# Mutating a nanobody against a DUF2268 protein

The target is a DUF2268 domain-containing putative Zn-dependent protease from Pseudomonadota.

Target sequence: MHEVHHCLRMAGPGYGWTLGEALVSEGLAGQFVAHLLGSAAEPWERAFSLEALQTAPVPMGELEARYYDHSAWFFGTGDKPRWLGYALGYQMVGRWLASVGEPGVEAWLNVSAQEVMAAGLKEGLLSW

Starting nanobody binder, numbered sequentially along the chain: EVQLVESGGGLVQAGGSLGLSCSASGLTLSNNINGWYRQAPGKQREFVARIAWGDVTDYADTVKGRFTISRDNAKNTVYLQMNSLKPEDTAVYYCSSRYLGGPDYWGQGTLVTVSS

Here is the predicted structure of the unmutated complex.
Amino acid sequence: MHEVHHCLRMAGPGYGWTLGEALVSEGLAGQFVAHLLGSAAEPWERAFSLEALQTAPVPMGELEARYYDHSAWFFGTGDKPRWLGYALGYQMVGRWLASVGEPGVEAWLNVSAQEVMAAGLKEGLLSW
Amino acid sequence: EVQLVESGGGLVQAGGSLGLSCSASGLTLSNNINGWYRQAPGKQREFVARIAWGDVTDYADTVKGRFTISRDNAKNTVYLQMNSLKPEDTAVYYCSSRYLGGPDYWGQGTLVTVSS
Repeated sequence: MHEVHHCLRMAGPGYGWTLGEALVSEGLAGQFVAHLLGSAAEPWERAFSLEALQTAPVPMGELEARYYDHSAWFFGTGDKPRWLGYALGYQMVGRWLASVGEPGVEAWLNVSAQEVMAAGLKEGLLSW
Repeated sequence: EVQLVESGGGLVQAGGSLGLSCSASGLTLSNNINGWYRQAPGKQREFVARIAWGDVTDYADTVKGRFTISRDNAKNTVYLQMNSLKPEDTAVYYCSSRYLGGPDYWGQGTLVTVSS
């Protein structure tokens, strides 16, 4: 199901080029599975609570990077906590879902990374 | 070719109001972070206001409560409404636009002079 969401989204916005687009793509895939199947979040998606992430908001400037350390953001090499990217993406999409209610299939496939990041910014997951 | 064109600058007395606008061509403002910056003579350019997707806004402390940024996506235009103007607000005001992960674009500026 996670990979099915990625395949369907490749027909629309795709995975993207920036860190922010990667976070959102992974978060959409994770939330899509949880929402449609009623399944629990994966360990990497629930690595940090919403409240924990809100204590250390990520500057939007970092999410604009087109060249970023994928291993640091997703697997914790370097100075980032393990799975930060997965958990942050999952929570940003969760805030977007709370704001729109029941999105249709087209919204799931076509929502822009920017719209999801706006929800993240509004909810204190991202900083300016 | 991308162009950002500011308008609405002029001379106004302290306590007055002025509306600036920035029209864009060659890019779509709704997909961008749009902002206003200002530069007084002999000073560094400073942040004034910005608006992101979903109309999430941010303001410099010095203008909060007096200035309002807004955007009309149908007209591809961003606005800055300036109320309760002070002589300290005298500057050239620049419009900016940035797509996520892309370059910054800047207008040529519009002069605002606030007399005491």

Every structure and binding outcome here comes from computation rather than measurement.

## Round 1: tryptophan 53 to leucine, arginine 98 to tyrosine

Q: How would binding shift if the binder took on leucine at 53 and tyrosine at 98?

A: It would likely weaken. The mutations remove an aromatic side chain from the CDR2 loop and a positive charge from CDR3. Neither design is placed reliably on the target, so contacts cannot explain the loss.

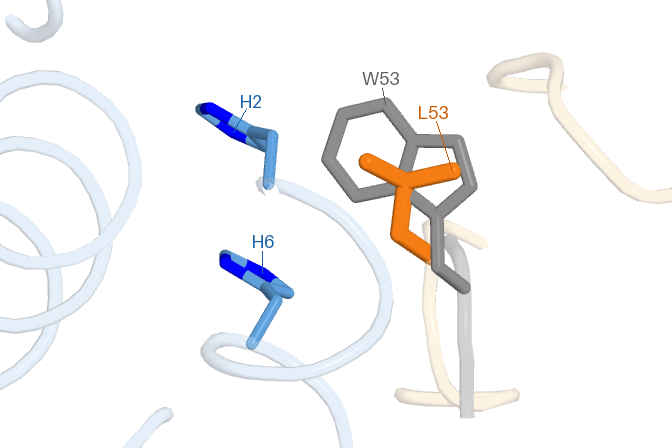
Tryptophan 53 to leucine, with the old binder laid onto the new pose, the old side chain gray, the new one orange and target His2 and His6 blue. Only one of the repeated predictions is pictured each time, with dashes for its possible hydrogen bonds; the text counts only contacts that most of the models share.

## Round 2: arginine 50 to leucine, aspartate 58 to lysine

Q: Would leucine at 50 and lysine at 58 help or hurt the interaction?

A: Hurt, by prediction. CDR2 loses one charge and has another reversed, but the pose remains too uncertain to say which matters.

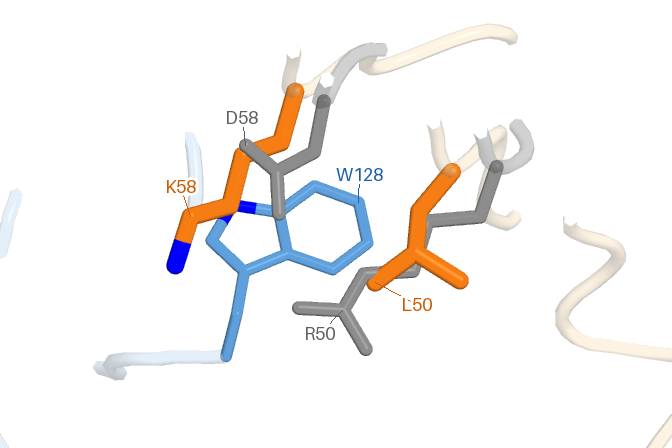
Arginine 50 to leucine and aspartate 58 to lysine, with target Trp128.

## Round 3: aspartate 58 to asparagine

Q: May I ask whether asparagine at 58 is bad news for binding?

A: Yes, it is expected to be. This CDR2 mutation removes a charge while roughly preserving shape. Again, there are no trustworthy contacts to interpret.

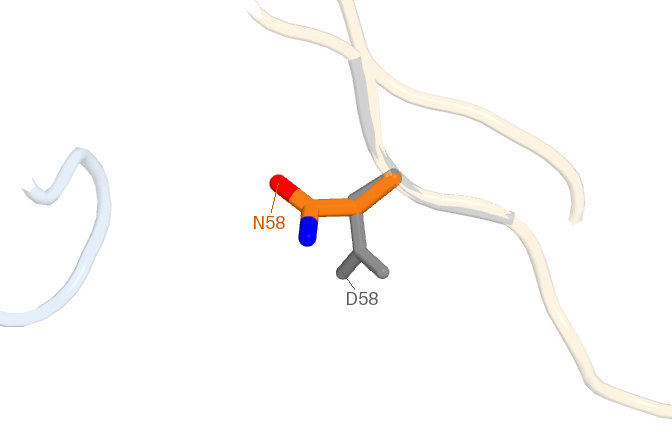
Aspartate 58 to asparagine, with the old binder laid onto the new pose and no target residue close enough to draw.

## Round 4: arginine 50 to phenylalanine, tryptophan 53 to tyrosine

Q: What's the likely effect of phenylalanine at 50 and tyrosine at 53?

A: Likely a loss in binding. Aromatic rings often serve interfaces well, yet this CDR2 pair yields no convincing placement.

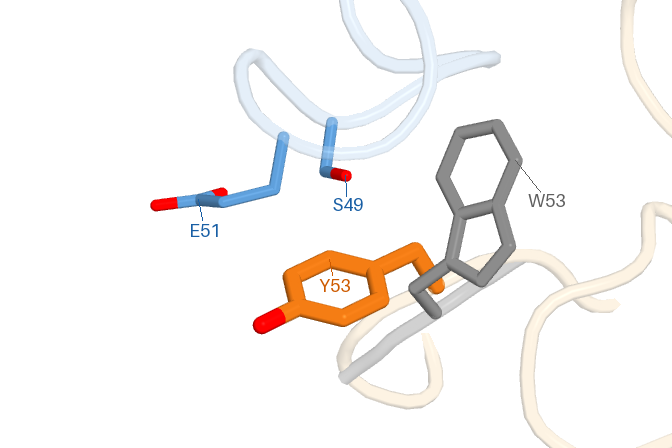
Tryptophan 53 to tyrosine, with the old binder laid onto the new pose near target Ser49 and Glu51.

## Round 5: arginine 50 to tyrosine, aspartate 58 to tyrosine

Q: True or false: tyrosines at 50 and 58 would favor binding?

A: False; they are predicted to disfavor it. Trading these CDR2 charges for rings leaves the pose unresolved. The starting sequence is still the best design so far.

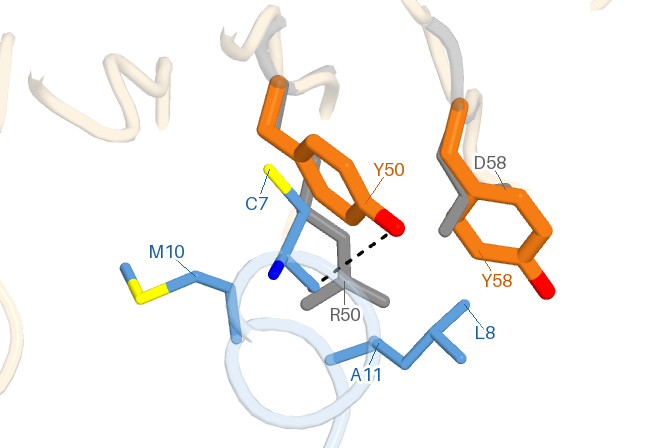
Arginine 50 and aspartate 58 to tyrosine, with the old binder laid onto the new pose near target Cys7, Leu8, Met10 and Ala11.

## Round 6: tryptophan 53 to phenylalanine, arginine 98 to lysine

Q: How would binding shift with phenylalanine at 53 and lysine at 98?

A: It would probably strengthen. A credible pose now emerges, with binder Phe53 resting against target Glu115. Binder Lys98 lies against target Glu64 and forms a salt bridge with it, pairing opposite charges. Neither mutation can take sole credit, and both are carried forward.

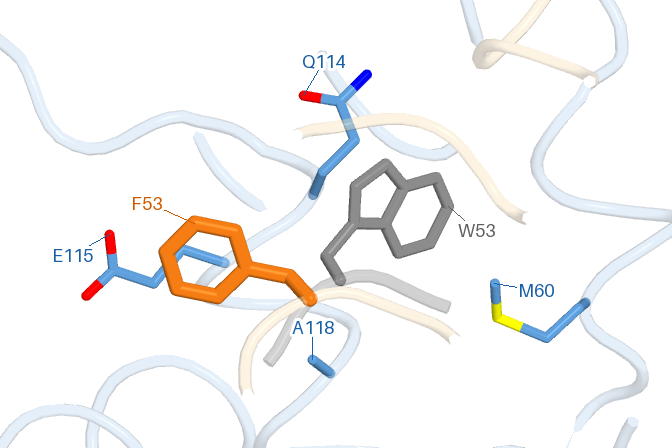
Tryptophan 53 to phenylalanine, with target Met60, Gln114, Glu115 and Ala118.

## Round 7: aspartate 58 to glycine

Q: Would glycine at 58 help or hurt?

A: It would probably hurt. Binder Asp58 lies against target Trp128 in the best design so far, and with glycine the whole pose becomes uncertain. Losing that side chain may remove support for the target's ring or loosen the binder's backbone. Asp58 stays.

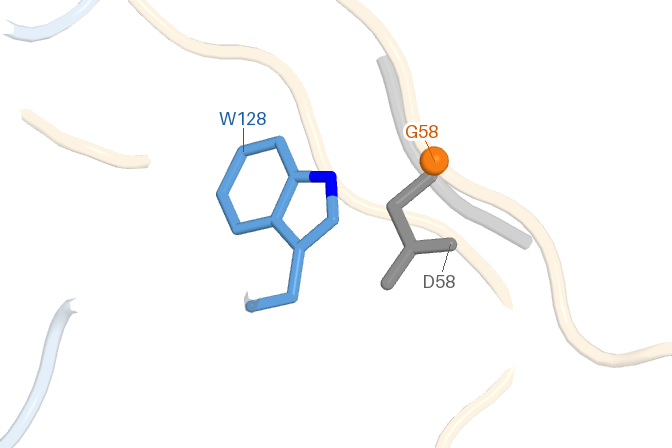
Aspartate 58 to glycine, with target Trp128.

## Round 8: phenylalanine 53 to tryptophan, glycine 101 to leucine

Q: Is tryptophan at 53 with leucine at 101 bad news for binding?

A: Yes, the predicted loss is large. Beforehand, binder Phe53 touches target Glu115, and the backbone of binder Gly101 hydrogen-bonds to target Arg66. Afterward, no dependable pose remains. Leucine may crowd a place where CDR3 approaches closely, though this round cannot separate the mutations. The pair is dropped.

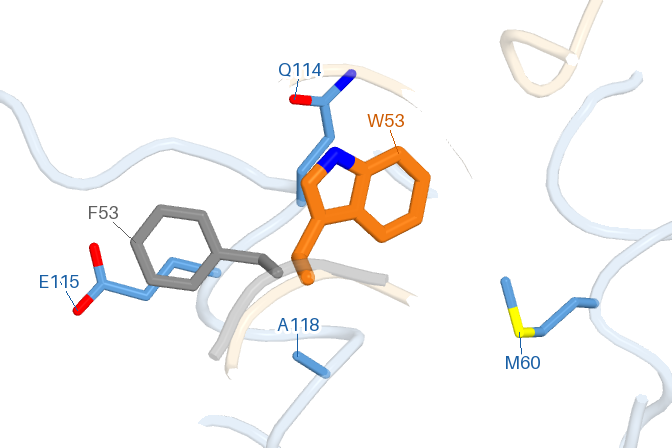
Phenylalanine 53 to tryptophan, with target Met60, Gln114, Glu115 and Ala118.

## Round 9: phenylalanine 53 to tryptophan, leucine 100 to tryptophan

Q: What's the likely effect of tryptophans at 53 and 100?

A: Likely a large gain in binding. Where binder Phe53 meets target Glu115, Trp53 instead lies against Met60, Gln114 and Met117. Binder Leu100 touches target Thr18, Gly20, Glu64 and Met117; Trp100 gives up Gly20, adds Met60 and Leu63, and hydrogen-bonds to Thr18. The broad indole rings plausibly suit the methionines and leucine on these target helices, and indole offers a hydrogen-bond donor that leucine's side chain lacks.

Elsewhere, binder Val56 gains contact with target Lys122 and Trp128, and binder Gly101 adds a backbone hydrogen bond to target Glu64. Binder Asn31 and Ile33 lose contact with target Gln114 and Trp128, respectively, while binder Lys98 retains only its salt bridge.

Both mutations are carried forward and share the credit. Since Trp53 is accommodated here, Leu101 becomes the likelier culprit in round 8.

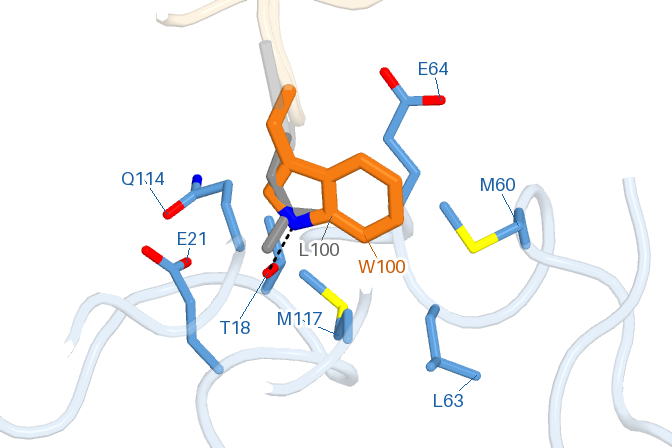
Leucine 100 to tryptophan, with target Thr18, Glu21, Met60, Leu63, Glu64, Gln114 and Met117.

## Round 10: alanine 52 to valine, aspartate 58 to glutamate

Q: True or false: relative to the best design so far, valine at 52 and glutamate at 58 would favor binding?

A: False; predicted binding falls sharply. Both binder positions touch target Trp128 before and after, so the contacts do not explain the loss. Perhaps larger side chains fit less comfortably around that ring. Neither is kept.

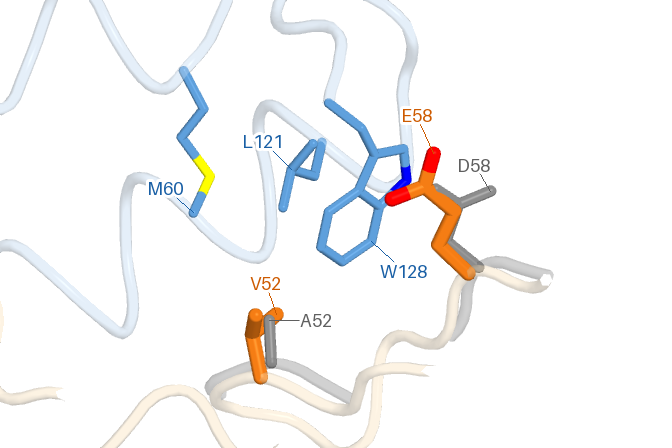
Alanine 52 to valine and aspartate 58 to glutamate, with target Met60, Leu121 and Trp128.

## Round 11: aspartate 55 to threonine

Q: How would binding shift if the binder took on threonine at 55?

A: It would likely weaken. Neither side chain has a lasting contact with the target, but neighboring binder Val56 loses touch with target Lys122. This suggests an indirect effect on the shape of CDR2. Asp55 stays.

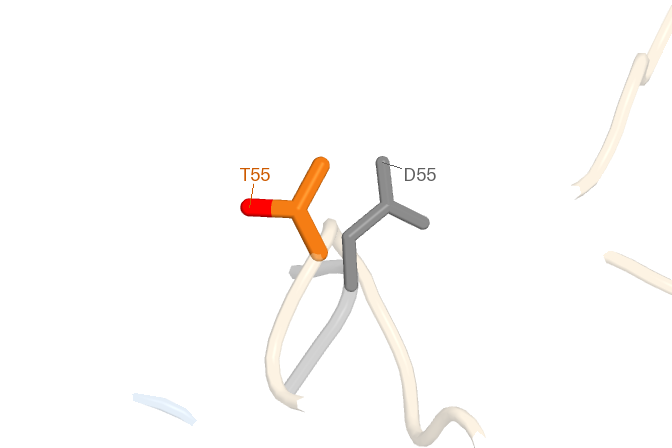
Aspartate 55 to threonine, with no target residue close enough to draw.

## Round 12: lysine 98 to arginine, tryptophan 100 to phenylalanine

Q: Would arginine at 98 and phenylalanine at 100 help or hurt?

A: Hurt badly, according to the prediction. Binder Arg98 preserves the salt bridge to target Glu64. Binder Phe100 still meets target Leu63, Glu64 and Met117, but loses Met60 and Thr18, hydrogen bond included. That points toward the smaller ring, which has no donor, although arginine may contribute too. Both mutations are discarded.

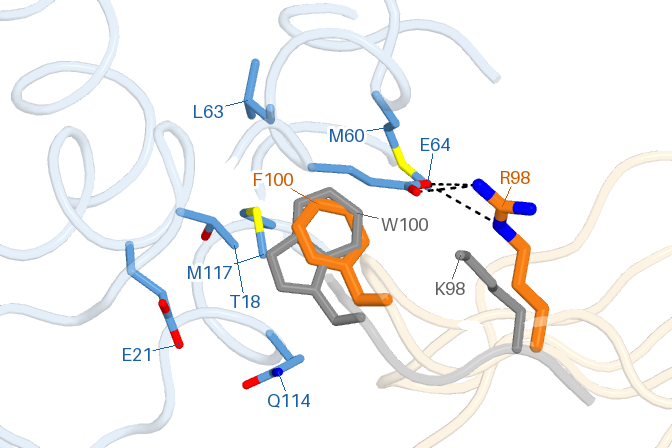
Tryptophan 100 to phenylalanine and lysine 98 to arginine, with target residues including Thr18, Met60, Leu63, Glu64 and Met117.

## Round 13: arginine 50 to asparagine, glycine 101 to phenylalanine

Q: May I ask whether asparagine at 50 with phenylalanine at 101 is bad news?

A: Yes, very bad news for predicted binding. In the best design so far, binder Arg50 leans on target Trp128, and the backbone of binder Gly101 hydrogen-bonds to target Glu64 and Arg66. The mutant cannot be placed reliably and is set aside. As in round 8, bulk at 101 may be responsible, but losing arginine could also matter.

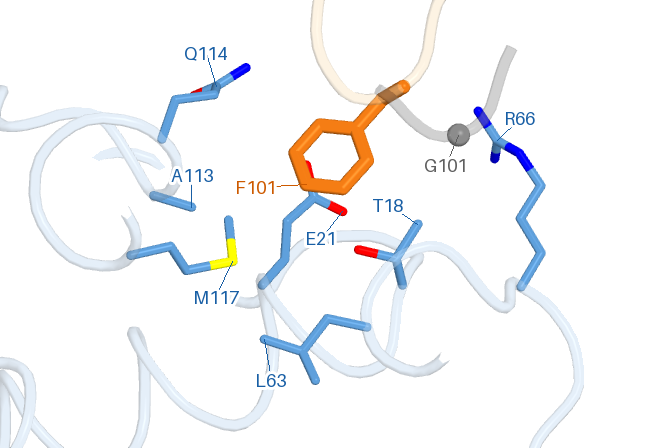
Glycine 101 to phenylalanine, with target residues including Thr18, Glu21, Leu63 and Arg66.

## Round 14: tryptophan 53 to asparagine, threonine 57 to phenylalanine

Q: What's the likely effect of asparagine at 53 and phenylalanine at 57?

A: Likely a large loss in binding. Binder Trp53 covers target Met60, Gln114 and Met117, whereas Asn53 merely grazes Glu115 and Ala118. Binder residue 57 only brushes target Trp128 in either form. Binder Trp100 gains contact with target Gln114, but binder Gly101 loses its bond to target Glu64. Removing the large ring from the methionines seems the likeliest cause, though it is not tested alone. Neither mutation is kept.

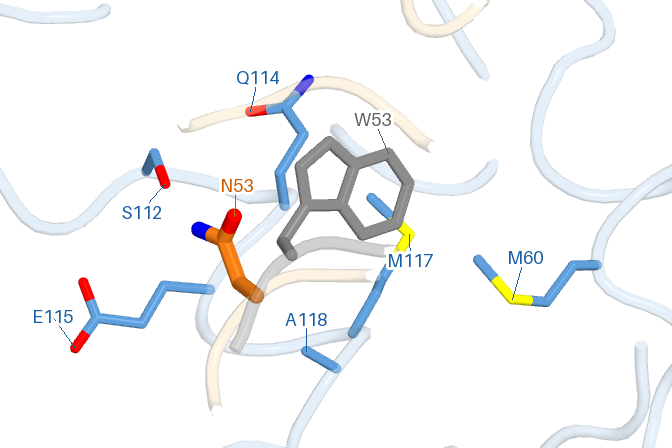
Tryptophan 53 to asparagine, with target Met60, Ser112, Gln114, Glu115, Met117 and Ala118.

## Round 15: valine 56 to alanine, glycine 102 to alanine

Q: True or false: alanines at 56 and 102 would favor binding?

A: False; they are expected to disfavor it. Binder Val56 spans target Leu121, Lys122 and Trp128, while Ala56 reaches only Leu121. Binder residue 102 skims target Glu64 either way. Binder Lys98 and Trp100 gain packing against target Glu64 and Gln114, respectively, apparently without compensating. Lost nonpolar contact at 56 is a plausible cause, though stiffening CDR3 at 102 could contribute. The pair is dropped.

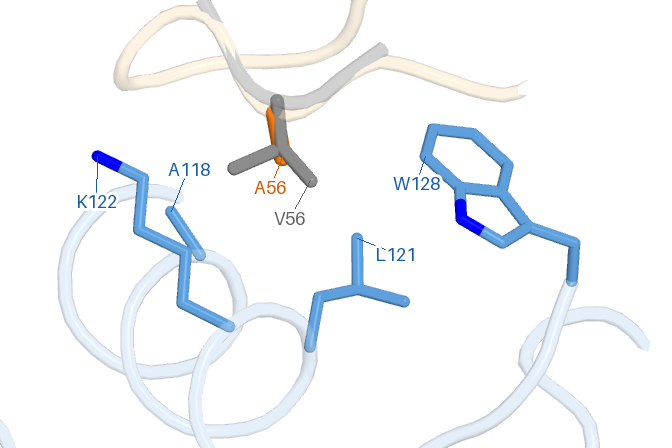
Valine 56 to alanine, with target Ala118, Leu121, Lys122 and Trp128.

## Round 16: aspartate 104 to glutamate

Q: How would binding shift with glutamate at 104?

A: It would probably strengthen. This CDR3 mutation lengthens the side chain and preserves its charge. Neither residue engages the target consistently, so contacts leave the gain unexplained. Glu104 is kept.

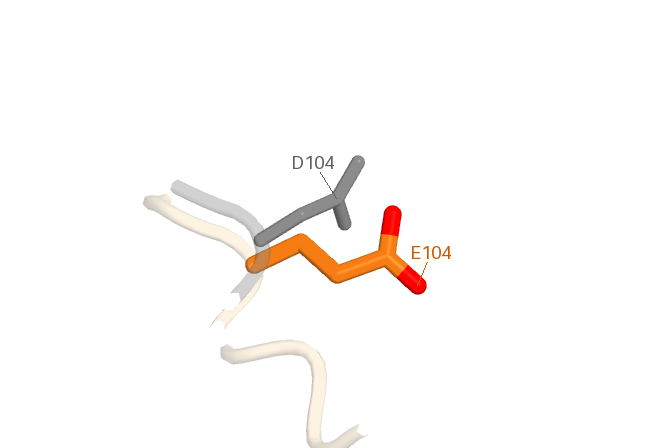
Aspartate 104 to glutamate, with no target residue close enough to draw.

## The resulting design

The best design overall comes from round 16: EVQLVESGGGLVQAGGSLGLSCSASGLTLSNNINGWYRQAPGKQREFVARIAWGDVTDYADTVKGRFTISRDNAKNTVYLQMNSLKPEDTAVYYCSSKYWGGPEYWGQGTLVTVSS

It differs from the start by arginine 98 to lysine, leucine 100 to tryptophan and aspartate 104 to glutamate, position 53 having returned to tryptophan. Its predicted binding is far better than the start's, and its interface is modelled with moderate confidence.

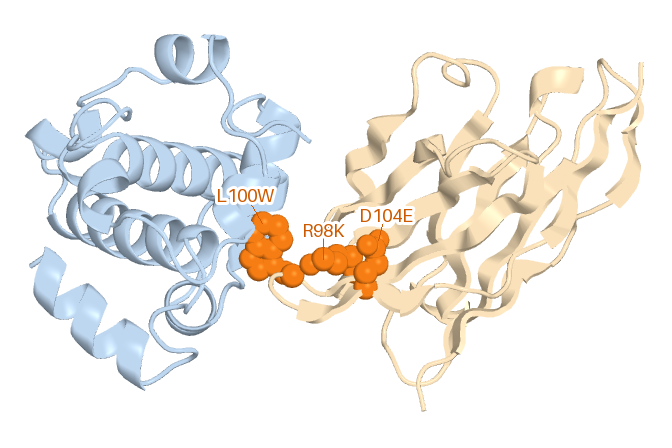
The whole final complex, with the target pale blue, the binder pale orange and side chains that differ from the start as orange spheres.

## What this target wants from a binder

The predictions favor large aromatic side chains over target Met60 and Met117, supplied by binder Trp53 and Trp100. In the final model, Trp100 also lies against target Leu63 and Glu64 and hydrogen-bonds to target Thr18 and Glu21.

Beside those rings, they favor lysine at binder position 98 to pair with target Glu64, and glycine at binder position 101, whose backbone bonds to target Glu64 and Arg66. Around target Trp128, they favor retaining binder Arg50, small Ala52, short acidic Asp58 and nonpolar Val56, which also reaches target Leu121 and Lys122. Away from direct contact, binder Asp55 and Glu104 are preferred.

The predictions argue against replacing binder Asp58, putting bulk at 101, enlarging 52, or shrinking 53, 56 or 100 in this final arrangement. Most of those warnings come from paired mutations, so the blame on any single position remains an inference.